# Exploring an antibody interface with an Arf-GAP domain

The target is the Arf-GAP domain of UBA domain-containing protein 3 from Schizosaccharomyces pombe: ETAIRELVQSVSGNNLCADCSTRGVQWASWNLGIFLCLRCATIHRKLGTHVSKVKSISLDEWSNDQIEKMKHWGNINANRYWNPNPLSHPLPTNALSDEHVMEKYIRDKYERKLFLDENHSTN

The starting binder is an antibody Fv: VH: QVQLVQSGAEVKKPGASVKVSCKASGYTFTDYIINWMRQAPGQGLEWMGWIDPELGKLTYADKFQGRVTFTLDTSISTAYMELSRLRSDDTAVYYCARDLNPEIPGIPAYWGQGTLVTVSS VL: DVVMTQSPLSLPVTLGQPASISCRSSQSLLVFEKLNLLHWYLQKPGQSPQLLIYLASKRFSGVPDRFSGSGSGTDFTLKISRVEAEDVGVYYCMQNLHHPPTFGQGTKLEIK

The target site spans loops (including Leu16, Ser21 to Gln26, and Leu59), strands (Trp27 and Val54) and helices (Leu38, Ala41, Thr42, Arg45, Leu96 and Ser97).

Binder residues are marked HC for heavy chain or LC for light chain, and unmarked residues belong to the target. Numbering is sequential along each chain and follows no antibody scheme. Each candidate is built on the template, the best design so far. All structures here are predicted, and the binding outcomes are computed from them, not measured.

## Candidate 1

Q: Is LC p.Leu35Tyr predicted to strengthen or weaken binding?

A: It is predicted to weaken it, so the starting design remains the template. LC Leu35, in CDR-L1, rests against Trp27, while the tyrosine cannot be placed reliably. A larger, rigid ring may fit poorly beside the target's indole.

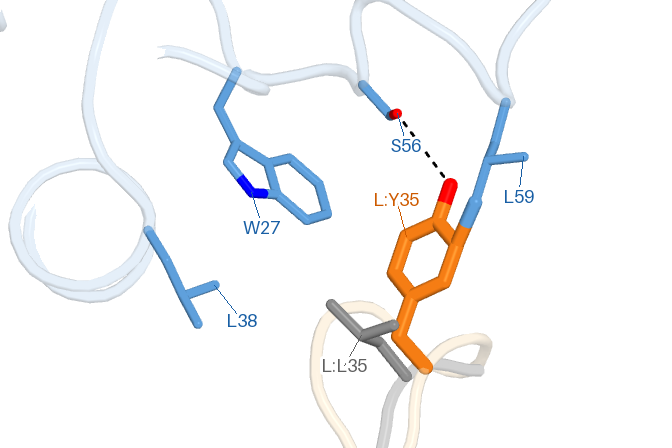
LC p.Leu35Tyr, with the old side chain gray, the new one orange, and target Trp27, Leu38, Ser56 and Leu59 blue. These views use one predicted model apiece and draw its polar contacts as dashes; the text counts only contacts that most of the models share.

## Candidate 2

Q: How do HC p.Thr30Asp and LC p.His99Asn rate as a joint modification?

A: Most likely neutral for predicted binding, and neither is kept. HC Thr30 in CDR-H1 makes a backbone hydrogen bond to Arg23, and LC His99 in CDR-L3 lies against Ser97. Both new residues have uncertain positions, so contacts cannot explain the tie.

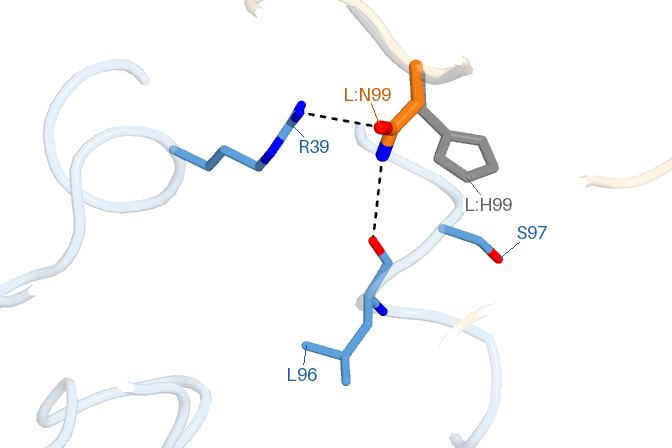
LC p.His99Asn near target Arg39, Leu96 and Ser97.

## Candidate 3

Q: Can I order HC p.Lys57Arg without worrying about losing binding?

A: Going by the prediction, yes: binding should hold steady. HC Lys57 in CDR-H2 touches Ser21. The arginine's placement is unresolved, but exchanging one long, positive side chain for another plausibly changes little. The template stays.

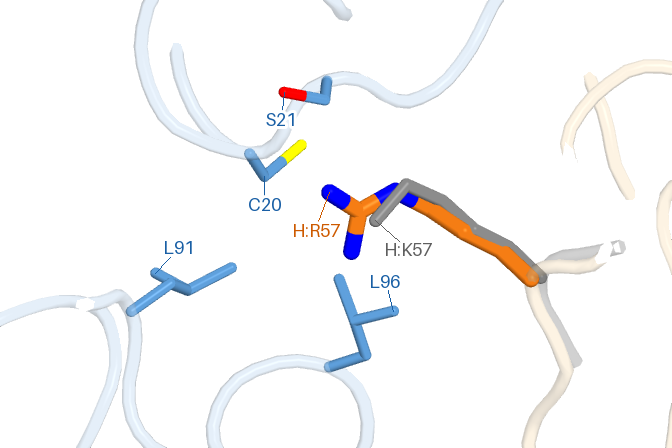
HC p.Lys57Arg near target Cys20, Ser21, Leu91 and Leu96.

## Candidate 4

Q: Would LC p.Lys34Leu compromise the binder's hold on the target?

A: Unlikely; the modelled hold stays about the same, and the lysine is retained. LC Lys34 in CDR-L1 leans on Leu59 and forms a salt bridge with Asp60. Leucine loses the bridge and only grazes Leu59, while HC Thr59 gains contact with Leu96 and LC Val31 with Leu38. The bridge may be worth little, or those gains may offset it.

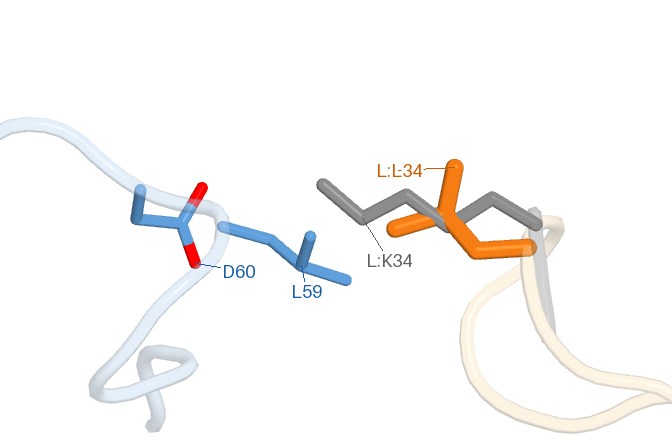
LC p.Lys34Leu beside target Leu59 and Asp60.

## Candidate 5

Q: Should LC p.Val31Met be avoided?

A: Yes, predicted binding drops, and the replacement is discarded. LC Val31 in CDR-L1 sits against helical Thr42. Methionine has no dependable modelled position; perhaps a compact, branched side chain suits this helix surface better than a long, flexible one.

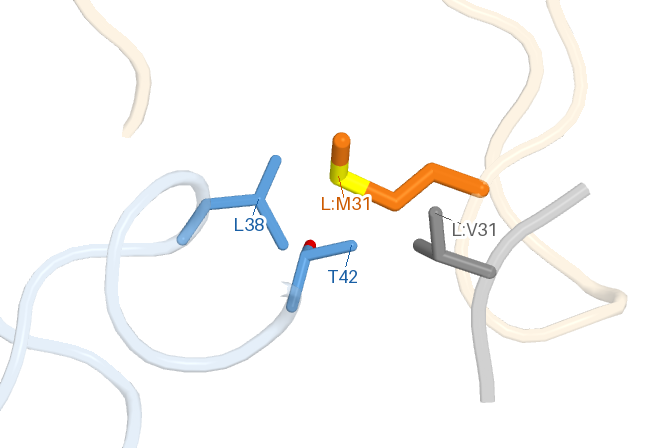
LC p.Val31Met beside target Leu38 and Thr42.

## Candidate 6

Q: Would you expect LC p.Lys34Phe to help the binder engage the target?

A: No, computed engagement seems unaffected, so the template stands. The ring's position is unclear, but it cannot reproduce the lysine's salt bridge with Asp60. Together with the leucine result, this suggests that the positive charge is dispensable here.

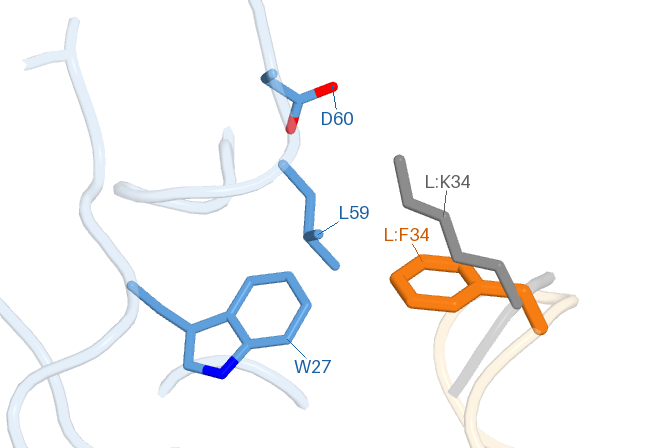
LC p.Lys34Phe with target Trp27, Leu59 and Asp60.

## Candidate 7

Q: Is HC p.Lys57Arg with HC p.Pro105Leu predicted to strengthen or weaken binding?

A: Neither; predicted binding stays about the same, and the pair is dropped. In the template, HC Lys57 meets Ser21, and HC Pro105 in CDR-H3 lies against Gly24. Neither replacement is placed with confidence. Since arginine alone is also neutral, the proline's rigid ring may not be essential.

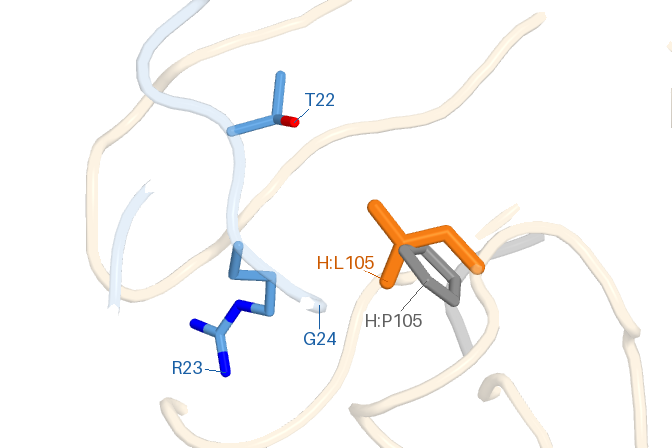
HC p.Pro105Leu near target Thr22, Arg23 and Gly24.

## Candidate 8

Q: How does LC p.Leu35Met rate as a modification?

A: Neutral, by prediction, so leucine stays. Whether methionine preserves the contact with Trp27 is uncertain. Its flexible, hydrophobic chain might adapt to a space that suits tyrosine's stiff ring less well.

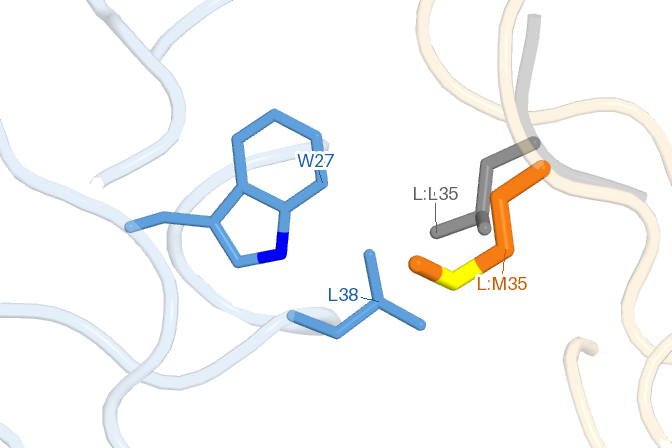
LC p.Leu35Met beside target Trp27 and Leu38.

## Candidate 9

Q: Can I order HC p.Leu58Gln without risking binding?

A: No, binding is expected to drop, and the template is unchanged. HC Leu58 in CDR-H2 only brushes Leu96, and the glutamine's position is uncertain, so target contacts explain little. The leucine may instead support the shape of its own loop.

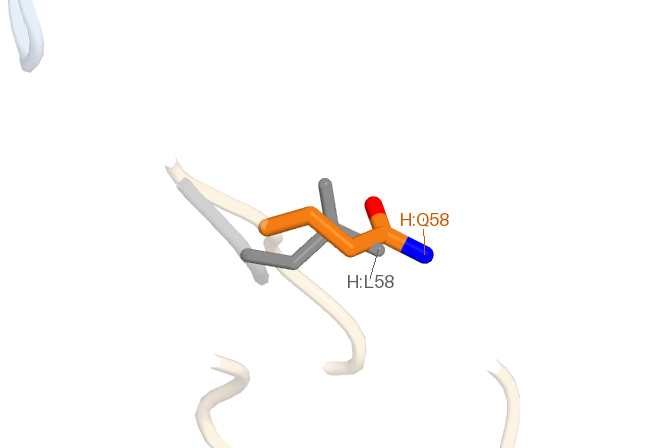
HC p.Leu58Gln, with no target residue near enough to draw.

## Candidate 10

Q: Would LC p.Phe32Val compromise the binder's hold?

A: Yes, the predicted hold loosens, so phenylalanine stays. LC Phe32 in CDR-L1 nestles among Trp27, Leu38, Ala41, Arg45 and Val54, a largely hydrophobic patch where helix meets strands. Valine has no reliable placement and is probably too short to cover that surface.

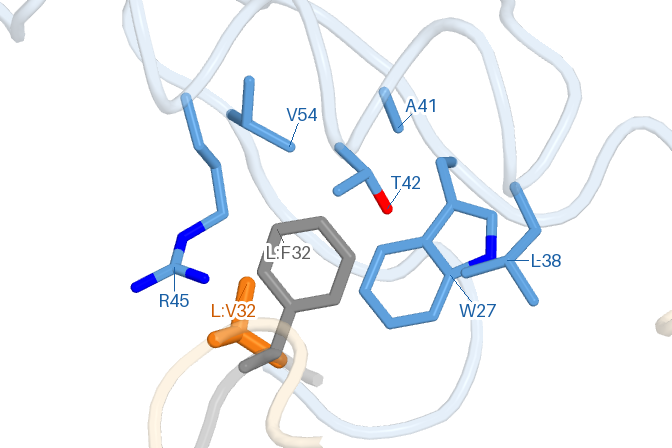
LC p.Phe32Val among target Trp27, Leu38, Ala41, Thr42, Arg45 and Val54.

## Candidate 11

Q: Should HC p.Asp31Lys be avoided?

A: Not necessarily; it is predicted to be neutral, though it is not adopted. This CDR-H1 position keeps its backbone hydrogen bond to Arg23, and LC Val31 picks up contact with Leu38. A bond made through the backbone may explain why even a charge reversal is tolerated beside an arginine.

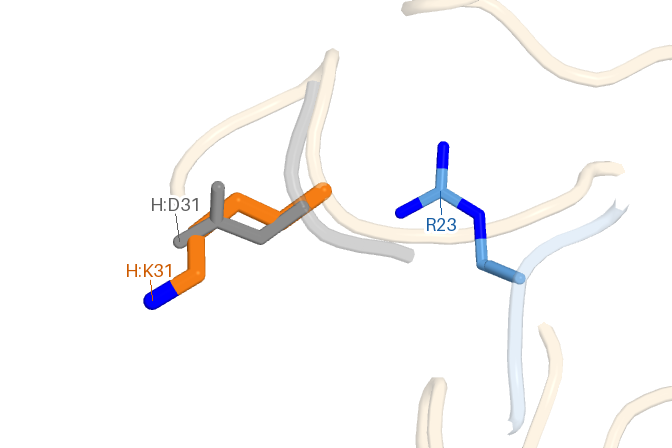
HC p.Asp31Lys beside target Arg23.

## Candidate 12

Q: Would you expect HC p.Asp52Glu to help engagement?

A: No, it is expected to hinder it, and aspartate is retained. HC Asp52 in CDR-H2 forms a salt bridge with Arg23. Glutamate keeps the charge but adds a methylene group, and its position is unresolved. The bridge probably depends on reach as well as charge.

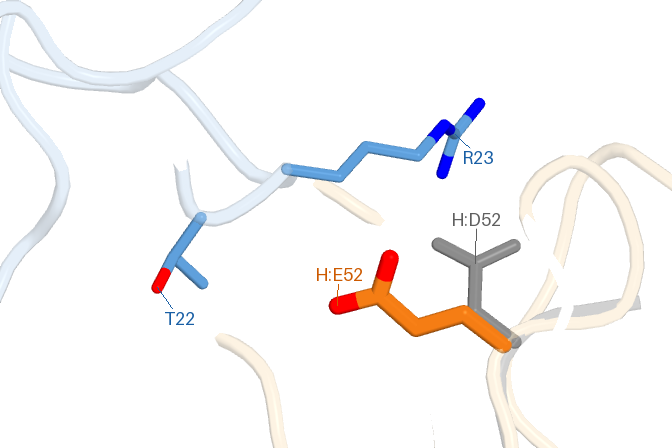
HC p.Asp52Glu near target Thr22 and Arg23, with the old binder overlaid on the new pose.

## Candidate 13

Q: Is HC p.Ile104Phe predicted to strengthen or weaken binding?

A: It is predicted to strengthen it, and this candidate becomes the template. HC Ile104 in CDR-H3 scarcely reaches Gln26, whereas phenylalanine packs against it. LC Val31 also gains contact with Leu38. The broad aromatic ring plausibly fills space that isoleucine leaves open.

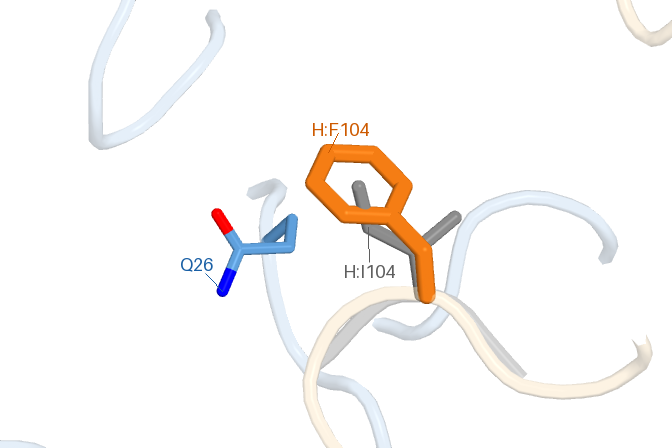
HC p.Ile104Phe beside target Gln26.

## Candidate 14

Q: How does HC p.Asn101Asp rate as a modification?

A: Most likely beneficial: predicted binding improves, and the replacement joins the template. Neither residue at this CDR-H3 position touches the target steadily, and HC Pro102 loses its backbone-to-backbone hydrogen bond with Gly24. The contacts do not explain the gain, although the added negative charge might affect loop shape or longer-range attraction.

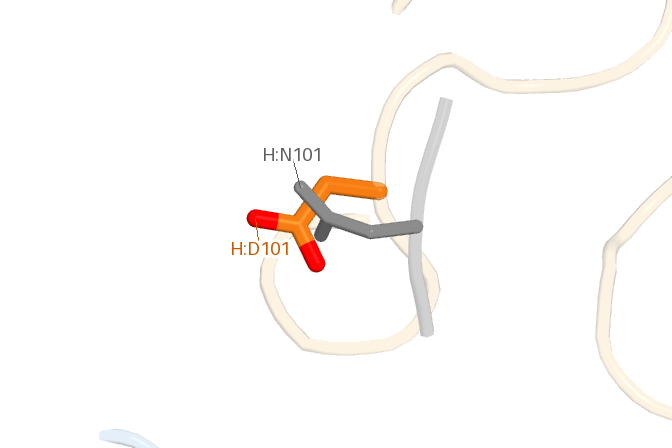
HC p.Asn101Asp, with no target residue close enough to show.

## Candidate 15

Q: Can I order HC p.Lys57Leu without worrying about losing binding?

A: Yes, as modelled: binding should improve slightly, and the replacement is carried forward. Lysine contacts Ser21, while leucine settles against Thr22. With arginine neutral here, the small gain may come from a shorter, nonpolar side chain suiting threonine's methyl group.

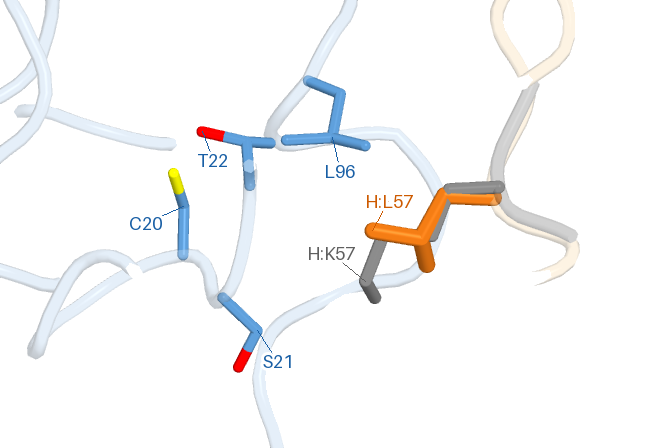
HC p.Lys57Leu with target Cys20, Ser21, Thr22 and Leu96.

## Candidate 16

Q: Would HC p.Thr30Gln with HC p.Leu55Thr compromise the binder's hold?

A: Unlikely; the hold is predicted to tighten, and both enter the template. HC Gln30 keeps the backbone hydrogen bond to Arg23, and the smaller, more polar HC Thr55 in CDR-H2 keeps the contact with Leu16. Elsewhere, HC Trp50 now meets Thr22, while HC Thr59 leaves Ser97. CDR-H2 may be sitting differently against the target, but neither replacement can be credited alone.

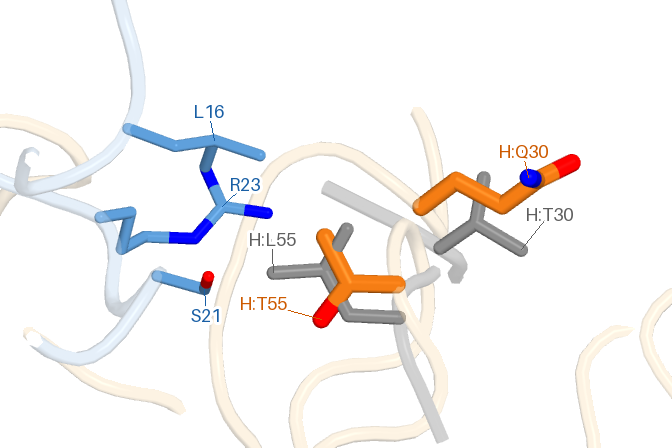
HC p.Leu55Thr and HC p.Thr30Gln with target Leu16, Ser21 and Arg23.

## The final design

Candidate 16 is the best overall, with far better predicted binding than the start and a moderately confident modelled interface. It carries HC p.Thr30Gln, HC p.Leu55Thr, HC p.Lys57Leu, HC p.Asn101Asp and HC p.Ile104Phe.

Its sequence is: VH: QVQLVQSGAEVKKPGASVKVSCKASGYTFQDYIINWMRQAPGQGLEWMGWIDPETGLLTYADKFQGRVTFTLDTSISTAYMELSRLRSDDTAVYYCARDLDPEFPGIPAYWGQGTLVTVSS VL: DVVMTQSPLSLPVTLGQPASISCRSSQSLLVFEKLNLLHWYLQKPGQSPQLLIYLASKRFSGVPDRFSGSGSGTDFTLKISRVEAEDVGVYYCMQNLHHPPTFGQGTKLEIK

In this model, HC Phe104 lies against Trp27 and Leu38 instead of Gln26. The starting salt bridges from HC Glu54 to Arg23 and from LC Lys34 to Asp60 no longer appear.

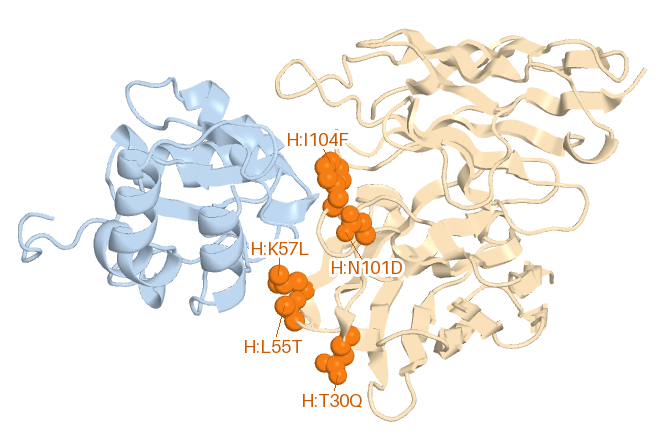
The whole final complex, with the target pale blue, the binder pale orange and the changed side chains as orange spheres.

## What does this target want from a binder?

Around Arg23, the predictions favor a short acidic side chain at HC 52, alongside backbone hydrogen bonds from HC 30 and HC 31, where side-chain identity seems freer. On the surface around Trp27 and Leu38, they favor phenylalanine at LC 32 and HC 104, compact valine at LC 31, and leucine or methionine at LC 35. LC Glu33 pairs with Arg45 and HC Glu103 hydrogen-bonds to Gln26, though neither is tested by replacement.

They also favor aspartate at HC 101, HC Gln30 together with HC Thr55, and, slightly, leucine at HC 57. They argue against shrinking LC Phe32 to valine, lengthening HC Asp52 to glutamate or LC Val31 to methionine, and placing tyrosine at LC 35 or glutamine at HC 58.